# Side-chain replacements in a nanobody directed at an HPt domain-containing protein

The site on this HPt domain-containing protein posed a problem of mixed chemistry. Its largely helical surface combined leucines and aromatic rings with acidic and small polar residues, so a binder had to cover hydrocarbon while leaving charged groups solvated or paired. The binder was a 124-residue nanobody (VHH).

Target sequence: MSELTVMRGYVYSSLGTDLDLGELVELFVSEIPARVAKLEEAWDSRDWDSLGRAAHQLKGAAGSYGFEELTPSLRKLDHSVRMEKPEEEIDEALAEARELCSRVRASGPE

Starting binder sequence: QVQLVESGGGLVQAGDSLTLSCAASGRTENIPIVGWFRQHPGKEREFVASILFIFDTTYYADSVKGRFTISRDDVKNMVYLQMNSLKPEDTAVYYCAAVARRSEFSEGALELYWGQGTQVTVSS

Predicted structure:
């Protein structure tokens, strides 16, 4: 399952083909654009506290819903904010996380 | 690891209200989502409502939107389904479900845990 969660540039949940779980996973996937927008809003306003909290929240959610492949990028973002890294490093981490989140899909590979 | 107990079902008249409860034990850190499903006689289980704890967002099936409300009480580890304006087609066994890891140490796969179900019967 986990080896197949990233296929042809898409990221899939490790929860697999359980139909009832699939519906719940789809609800999480549907939230991702709004959560990425919160990251971008916090960055645009240089609100580091909000950026760190939103990154931490999304990291926890990704792990809880079986999208563990998102965790390293979100951890890097969270860490870069918490350690007060240069803005360029925070921006690079945000760009990586945004790009990876854009590839998340609910349906698993076949 | 996670146990779910539904309560509050029963026989009511069309137009009545009813509140279902889902009590969870052993769950505190490992349940990011709780949902309600129902099974009509002879049919597959269908989604009714859910709450995503991490985002604190709620979702409803179209057939119940505006009539049902899901909510939670984190202190009591309870999730509720308030059902208003009940119709005969709401008659079903209602199940509480939660997503959690099989192991507290985050080493197992995510699984759905189900309660035993509670019967709701709405008569005309």
């Amino acid at each position: 399952m986990s080896e197949l969660t990233v296929m042809r540039g898409y990221v899939y949940s490790s929860l697999g083909t359980d139909l009832d779980l699939g519906e719940l996973v789809e609800l999480f996937v549907s939230e991702i654009p709004a959560r990425v927008a919160k990251l971008e809003e916090a960055w645009d306003s240089r609100d580091w506290d909000s950026l760190g909290r939103a990154a931490h929240q999304l990291k926890g959610a990704a792990g809880s819903y079986g999208f563990e492949e998102l965790t390293p990028s979100l951890r890097k973002l969270d860490h870069s904010v918490r350690m007060e890294k240069p803005e360029e490093e925070i921006d690079e981490a945000l760009a990586e996380a945004r790009e990876l989140c854009s590839r998340v899909r609910a349906s698993g590979p076949e | 690891q996670v146990q779910l107990v539904e309560s509050g079902g029963g026989l009511v008249q069309a137009g009545d209200s009813l509140t279902l409860s889902c009590a969870a034990s052993g769950r505190t850190e490992n349940i990011p989502i709780v949902g309600w499903f129902r099974q009509h006689p002879g049919k597959e289980r269908e989604f009714v409502a859910s709450i995503l704890f991490i985002f604190d967002t709620t979702y409803y099936a179209d057939s119940v939107k505006g009539r049902f409300t899901i909510s939670r009480d984190d202190v009591k580890n309870m999730v509720y389904l308030q059902m208003n304006s009940l119709k005969p087609e709401d008659t079903a066994v209602y199940y509480c479900a939660a997503v959690a890891r099989r192991s507290e140490f985050s080493e197992g796969a995510l699984e759905l845990y189900w309660g035993q179900g509670t019967q709701v019967t709405v008569s005309s």

Residues were numbered sequentially along each chain, without an antibody numbering scheme. All structures and effects came from comparing computed complexes, and none was measured. Each step made a replacement in the best design so far, called the template, and was judged against it.

## 1. Y59P

The Y59P variant was predicted to bind about as well as the template. In binder CDR2, Y59 had rested against target L27 and E31 and hydrogen-bonded to E31. Proline kept only L27, suggesting that the hydrogen bond was dispensable in this pose. The template was unchanged.

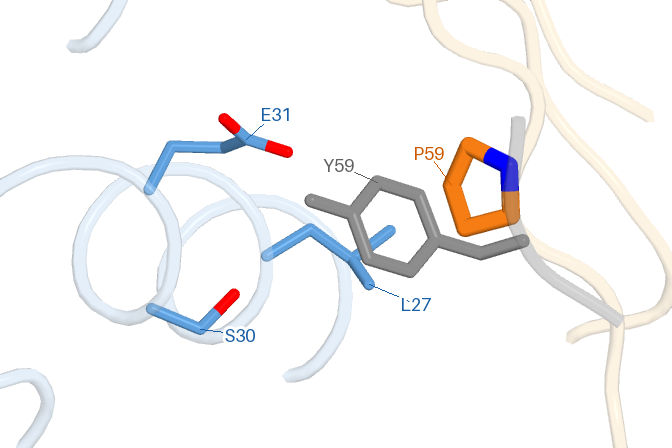
Y59P near target L27, S30 and E31, with the old side chain gray, the new one orange and target residues blue. Only one of the repeated predictions is pictured each time, with dashes for its possible hydrogen bonds; only those that persist from model to model count as bonds in the text.

## 2. I54Q

I54Q was flagged as probably binding more loosely and was dropped. I54, in CDR2, had contacted target Q57 and A61, with a backbone hydrogen bond to Q57. The variant could not be placed reliably, so a poor match between the polar amide and this patch was only an inference.

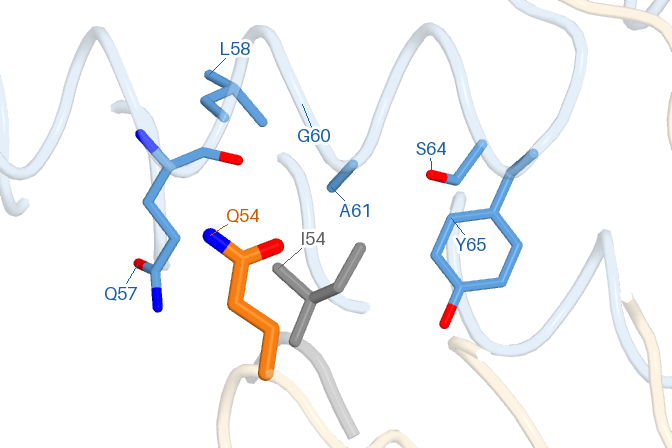
I54Q laid onto the template's pose, near target Q57, A61 and Y65.

## 3. F55N

Predicted affinity was compromised by F55N, which was discarded. The CDR2 ring had spanned target F28, E31, R35, Q57 and A61. No dependable pose emerged with asparagine, which plausibly could not supply the broad nonpolar cover that this arrangement used.

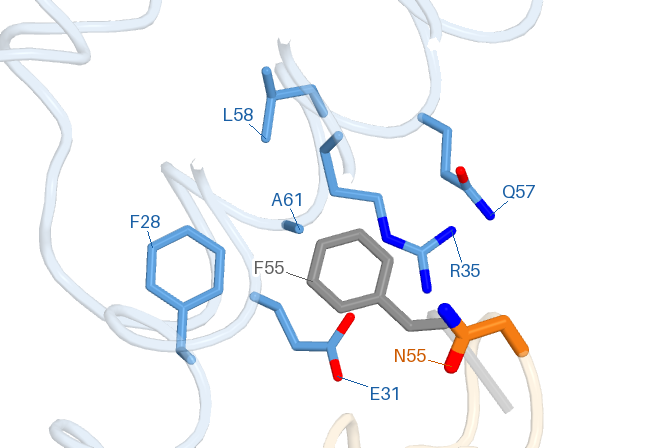
F55N laid onto the template's pose, near target F28, E31, R35, Q57 and A61.

## 4. L52V

With L52V, engagement of the target was expected to be impaired, and the template stood. L52, in CDR2, had touched target L27 and Y65. The shorter valine may have fallen short of them in this pose, although the variant's placement was too uncertain to tell.

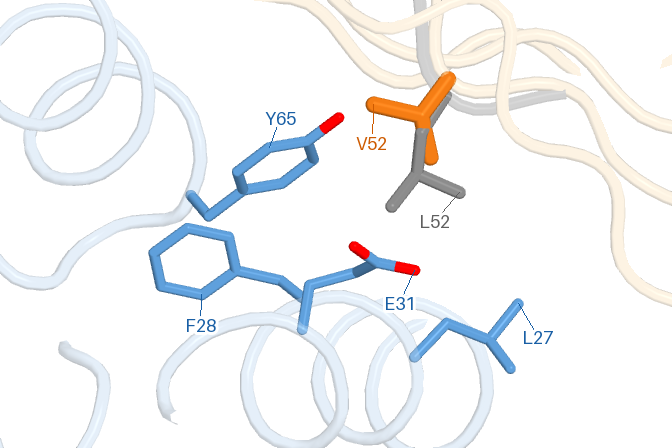
L52V laid onto the template's pose, near target L27 and Y65.

## 5. P32L

Per the model, P32L greatly enhanced recognition, and the variant became the template. In CDR1, P32 had contacted target S64 and Y65, with a backbone hydrogen bond to Y65, whereas leucine touched only S64.

The pose shifted. Binder I33 gained target S64, framework R45 reached D20, and L52 exchanged L27 for A61, while I54 lost A61 and its hydrogen bond to Q57. Because position 32 itself made fewer contacts, the benefit probably came from this reseating, perhaps permitted by removing proline's backbone constraint.

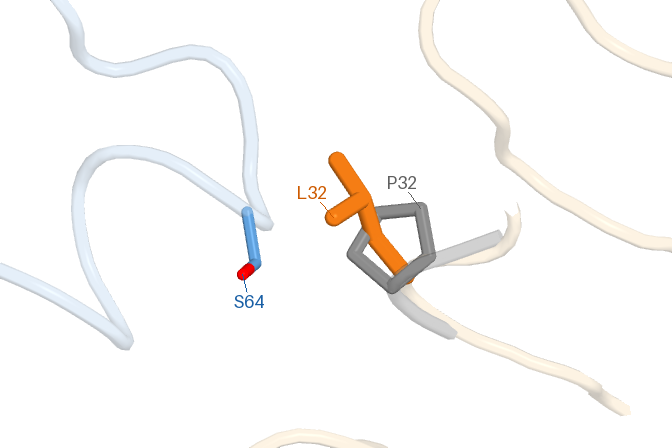
P32L beside target S64, with the old binder laid onto the new pose.

## 6. T57R

The T57R variant was predicted to bind far more weakly and was rejected. T57, in CDR2, no longer had a steady target contact, and arginine yielded no credible pose. Its bulk, or its positive charge near target R35, may have been responsible.

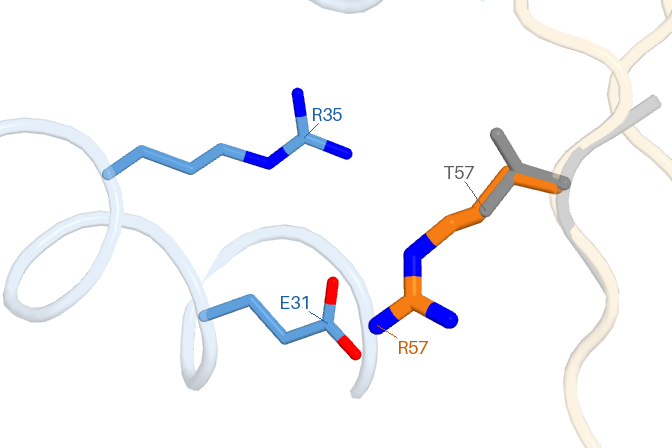
T57R laid onto the template's pose, near target E31 and R35.

## 7. V99M

V99M was flagged as probably much looser in binding and was set aside. V99, in CDR3, had lain against target L15. Methionine left the complex poorly defined, suggesting that a long, flexible chain could not substitute for compact, β-branched valine.

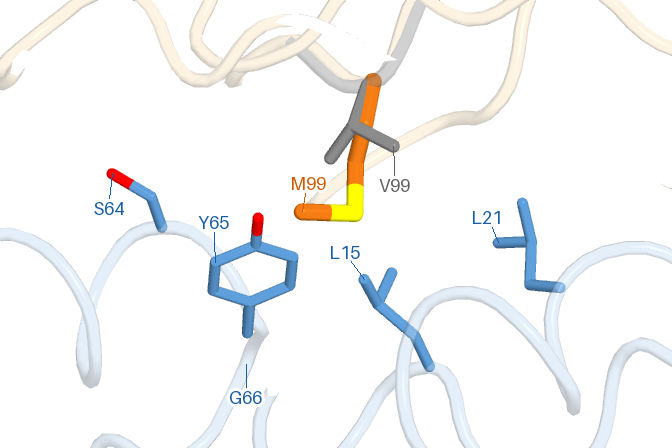
V99M laid onto the template's pose, near target L15, L21 and Y65.

## 8. L112V

Predicted affinity improved with L112V, which was carried forward. Both side chains at this CDR3 position contacted target L21. With valine, binder F37 also reached L21 and binder Y59 gained target F28, so the β-branched residue may have let neighboring surfaces settle closer.

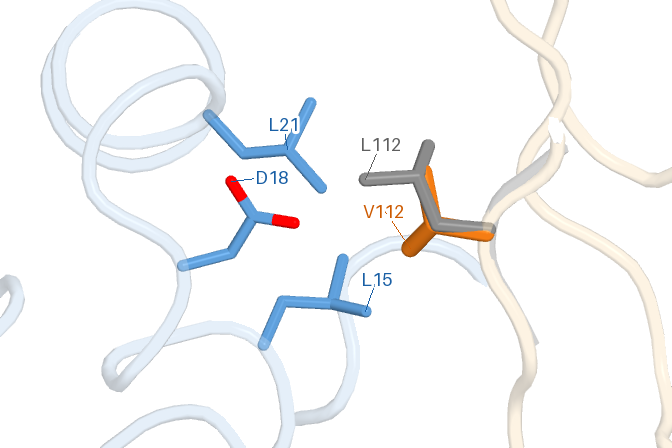
L112V near target L15, D18 and L21.

## 9. T57D

With T57D, engagement was expected to be preserved, and the template was retained. Aspartate grazed target R35, where threonine had made no steady contact. Binder F47 and Y59 gained hydrogen bonds to target E23 and R35, respectively, but Y59 lost F28 and Y65. Tolerance of an acid was consistent with a charge effect in step 6.

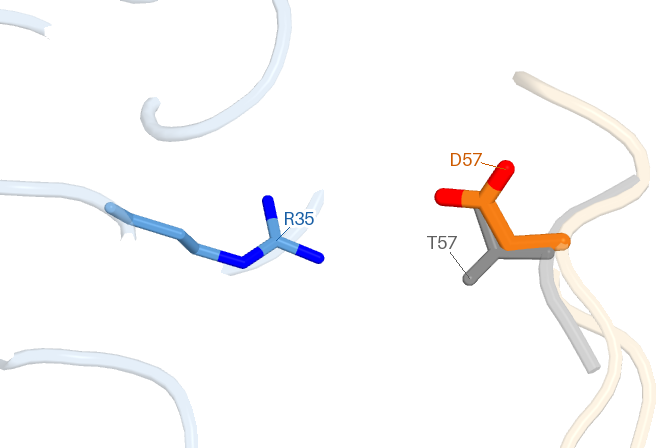
T57D beside target R35.

## 10. L32Q

Per the model, L32Q left recognition intact, and it was not adopted. Glutamine kept the contact with target S64 and added a hydrogen bond to it. That a polar residue served as well as leucine suggested that step 5 owed more to losing proline than to gaining hydrophobicity.

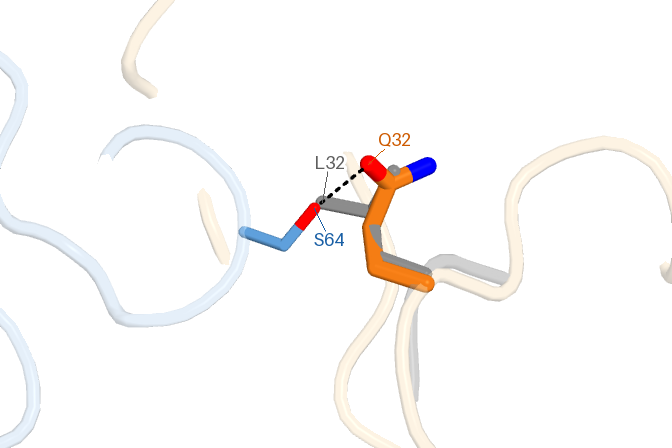
L32Q beside target S64.

## 11. F55G

The F55G variant was predicted to bind like the template, which stayed. F55 now lay along target H56, Q57 and G60. Glycine only brushed Q57, while binder I54 picked up G60. The contrast with step 3 could reflect the changed pose, in which the ring no longer covered target F28.

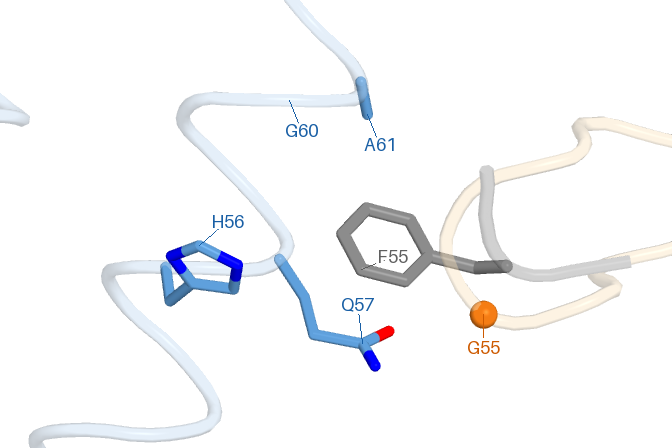
F55G near target H56, Q57, G60 and A61.

## 12. L52A

L52A was flagged as probably indistinguishable in binding and was not kept. Leucine had touched target A61 and Y65, and alanine retained Y65. Binder I33 gained L24 and I54 gained G60, possibly compensating. Size here seemed to matter less than in the starting pose.

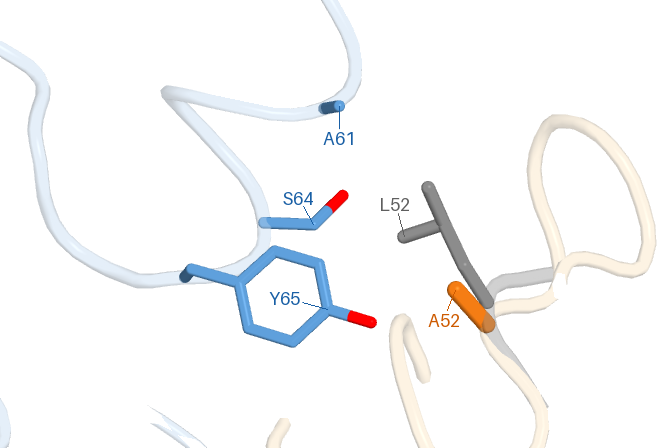
L52A near target A61, S64 and Y65.

## 13. Y59K

Predicted affinity was severely compromised by Y59K, which was rejected. Tyrosine had covered target L27, F28, E31 and Y65 and hydrogen-bonded to E31. Lysine instead formed salt bridges with E23 and E26, and the pose shifted, separating binder F37 from L21 and R45 from D20. Ion pairs apparently could not replace nonpolar cover, some of which even proline had kept in step 1.

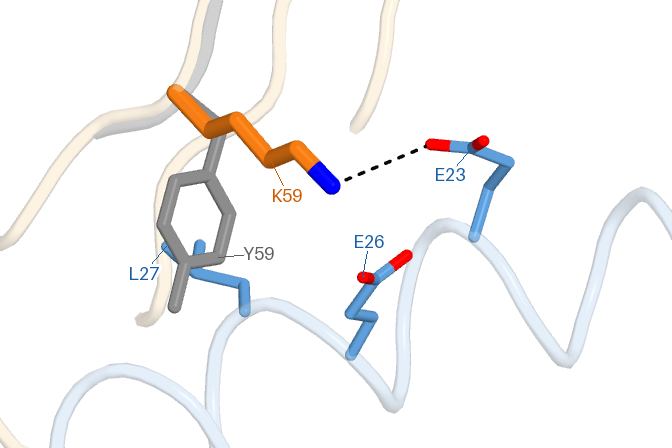
Y59K near target E23, E26 and L27, with the old binder laid onto the new pose.

## 14. V99L

With V99L, engagement was expected to be strongly impaired, so valine remained. The contact with target L15 gave way to an unresolved binding mode. Leucine, like methionine, is hydrophobic but lacks a β-branch, which pointed to shape as the constraint.

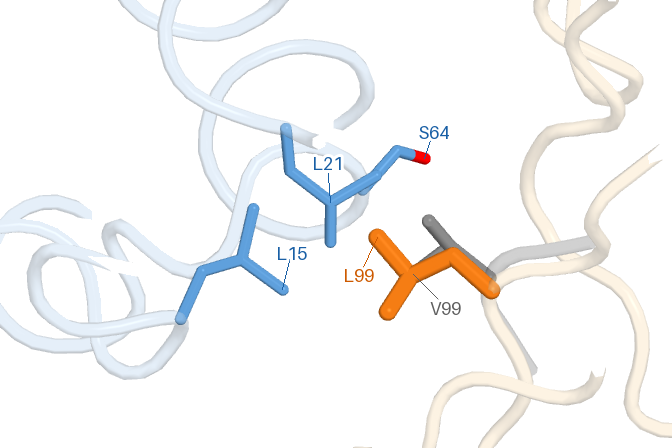
V99L laid out near target L15, L21 and S64.

## 15. V99I

Per the model, V99I enhanced recognition, and it entered the template. Isoleucine kept target L15 and added L21, although binder L52 lost Y65. It probably succeeded by preserving valine's β-branch while extending one carbon farther toward the target leucines.

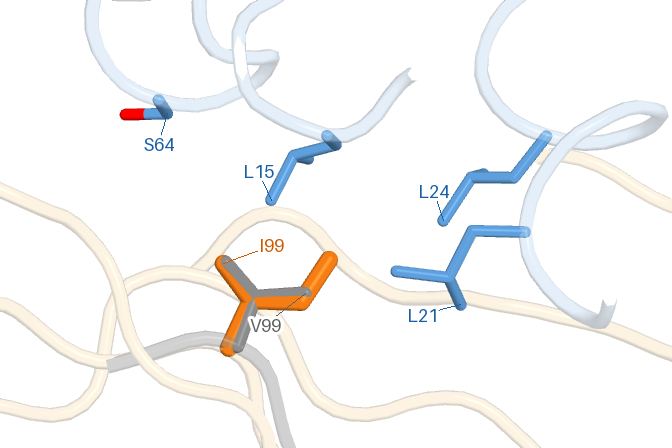
V99I near target L15, L21, L24 and S64.

## 16. S50Y

The S50Y variant was predicted to bind more weakly and was discarded. Serine, in CDR2, had only skimmed target L24. Tyrosine contacted L24, L27 and Y65 and hydrogen-bonded to Y65, but binder Y59 lost F28 and Y65. The new ring apparently competed with Y59 for the same surface.

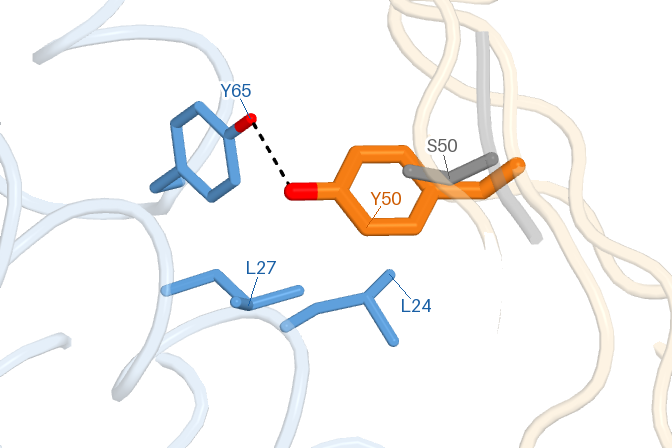
S50Y near target L24, L27 and Y65.

## 17. I33P

I33P was flagged as probably binding far more loosely and was dropped. I33, in CDR1, had lain against target S64 and Y65, whereas proline held no steady contact. The pose shifted, and binder L32 lost S64 as well. Both the missing side chain and a constrained backbone may have contributed.

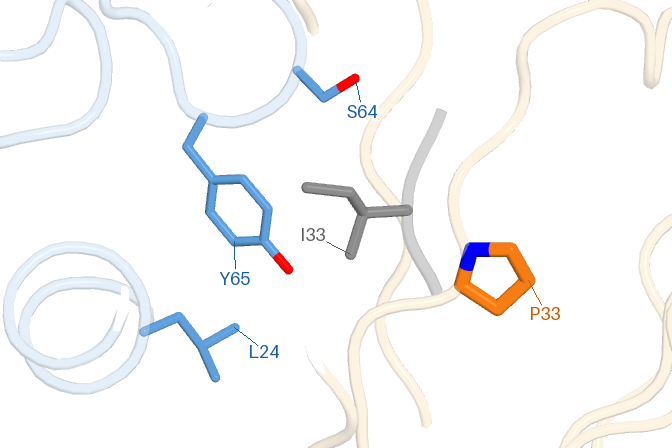
I33P near target L24, S64 and Y65.

## 18. V112I

Predicted affinity was unaltered by V112I, and valine was kept. Isoleucine maintained the contact with target L21 and added D18. Either β-branched residue seemed adequate, and extra hydrocarbon beside a carboxylate presumably offered little.

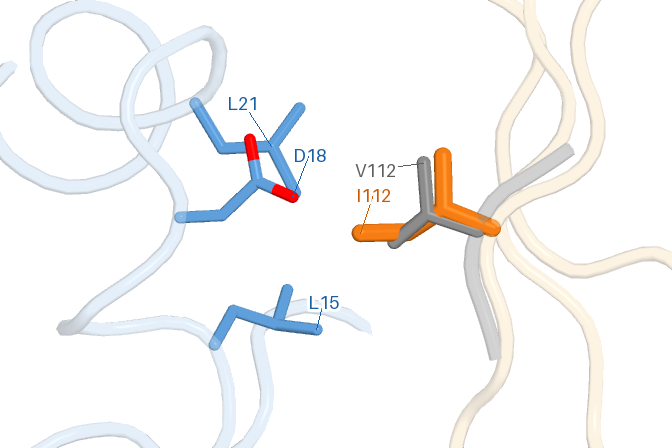
V112I near target L15, D18 and L21.

## 19. S106G

With S106G, engagement was expected to be preserved, and the template stood. Neither residue at this CDR3 position made a steady target contact, consistent with a site outside the interface.

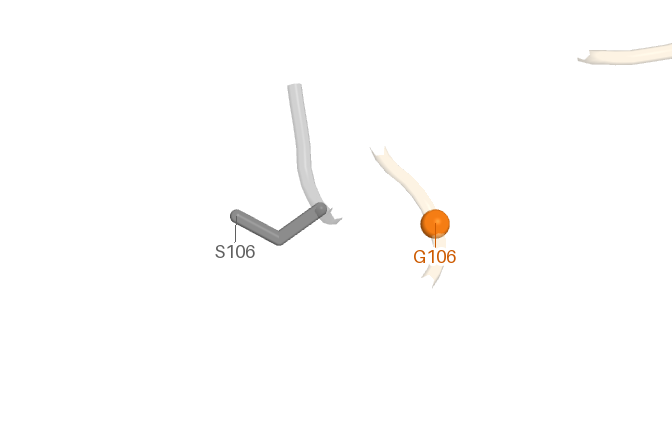
S106G, with no target residue close enough to be drawn.

## Final design and requirements of the site

The best design carried P32L + V99I + L112V. It was predicted to bind far better than the starting nanobody, with a confidently modelled interface.

Final binder sequence: QVQLVESGGGLVQAGDSLTLSCAASGRTENILIVGWFRQHPGKEREFVASILFIFDTTYYADSVKGRFTISRDDVKNMVYLQMNSLKPEDTAVYYCAAIARRSEFSEGALEVYWGQGTQVTVSS

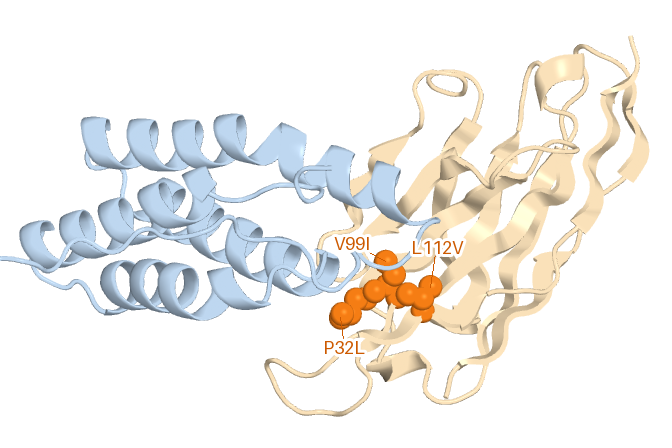
The final complex, with the target pale blue, the binder pale orange and side chains differing from the start shown as orange spheres.

The predictions favored nonpolar cover of target L15 and L21 by β-branched residues: isoleucine at binder position 99 and valine or isoleucine at 112, supported by F37 and L110. At target S64 and Y65, they favored I33 preceded by leucine or glutamine. Binder Y59 covered target L24, L27, F28 and Y65 and hydrogen-bonded to E31, and it fared better beside a small residue at 50. Salt bridges from binder R45 to target D20 and from E107 to R75 were modelled but never tested by replacement.

In the shifted pose, positions 52, 55 and 106 tolerated small residues. The predictions disfavored proline at 32 or 33, leucine or methionine at 99, tyrosine at 50, arginine at 57 and lysine at 59, as well as I54Q, F55N and L52V in the starting pose. Overall, they favored side chains shaped to the hydrophobic surface over added bulk or extra polar bonds.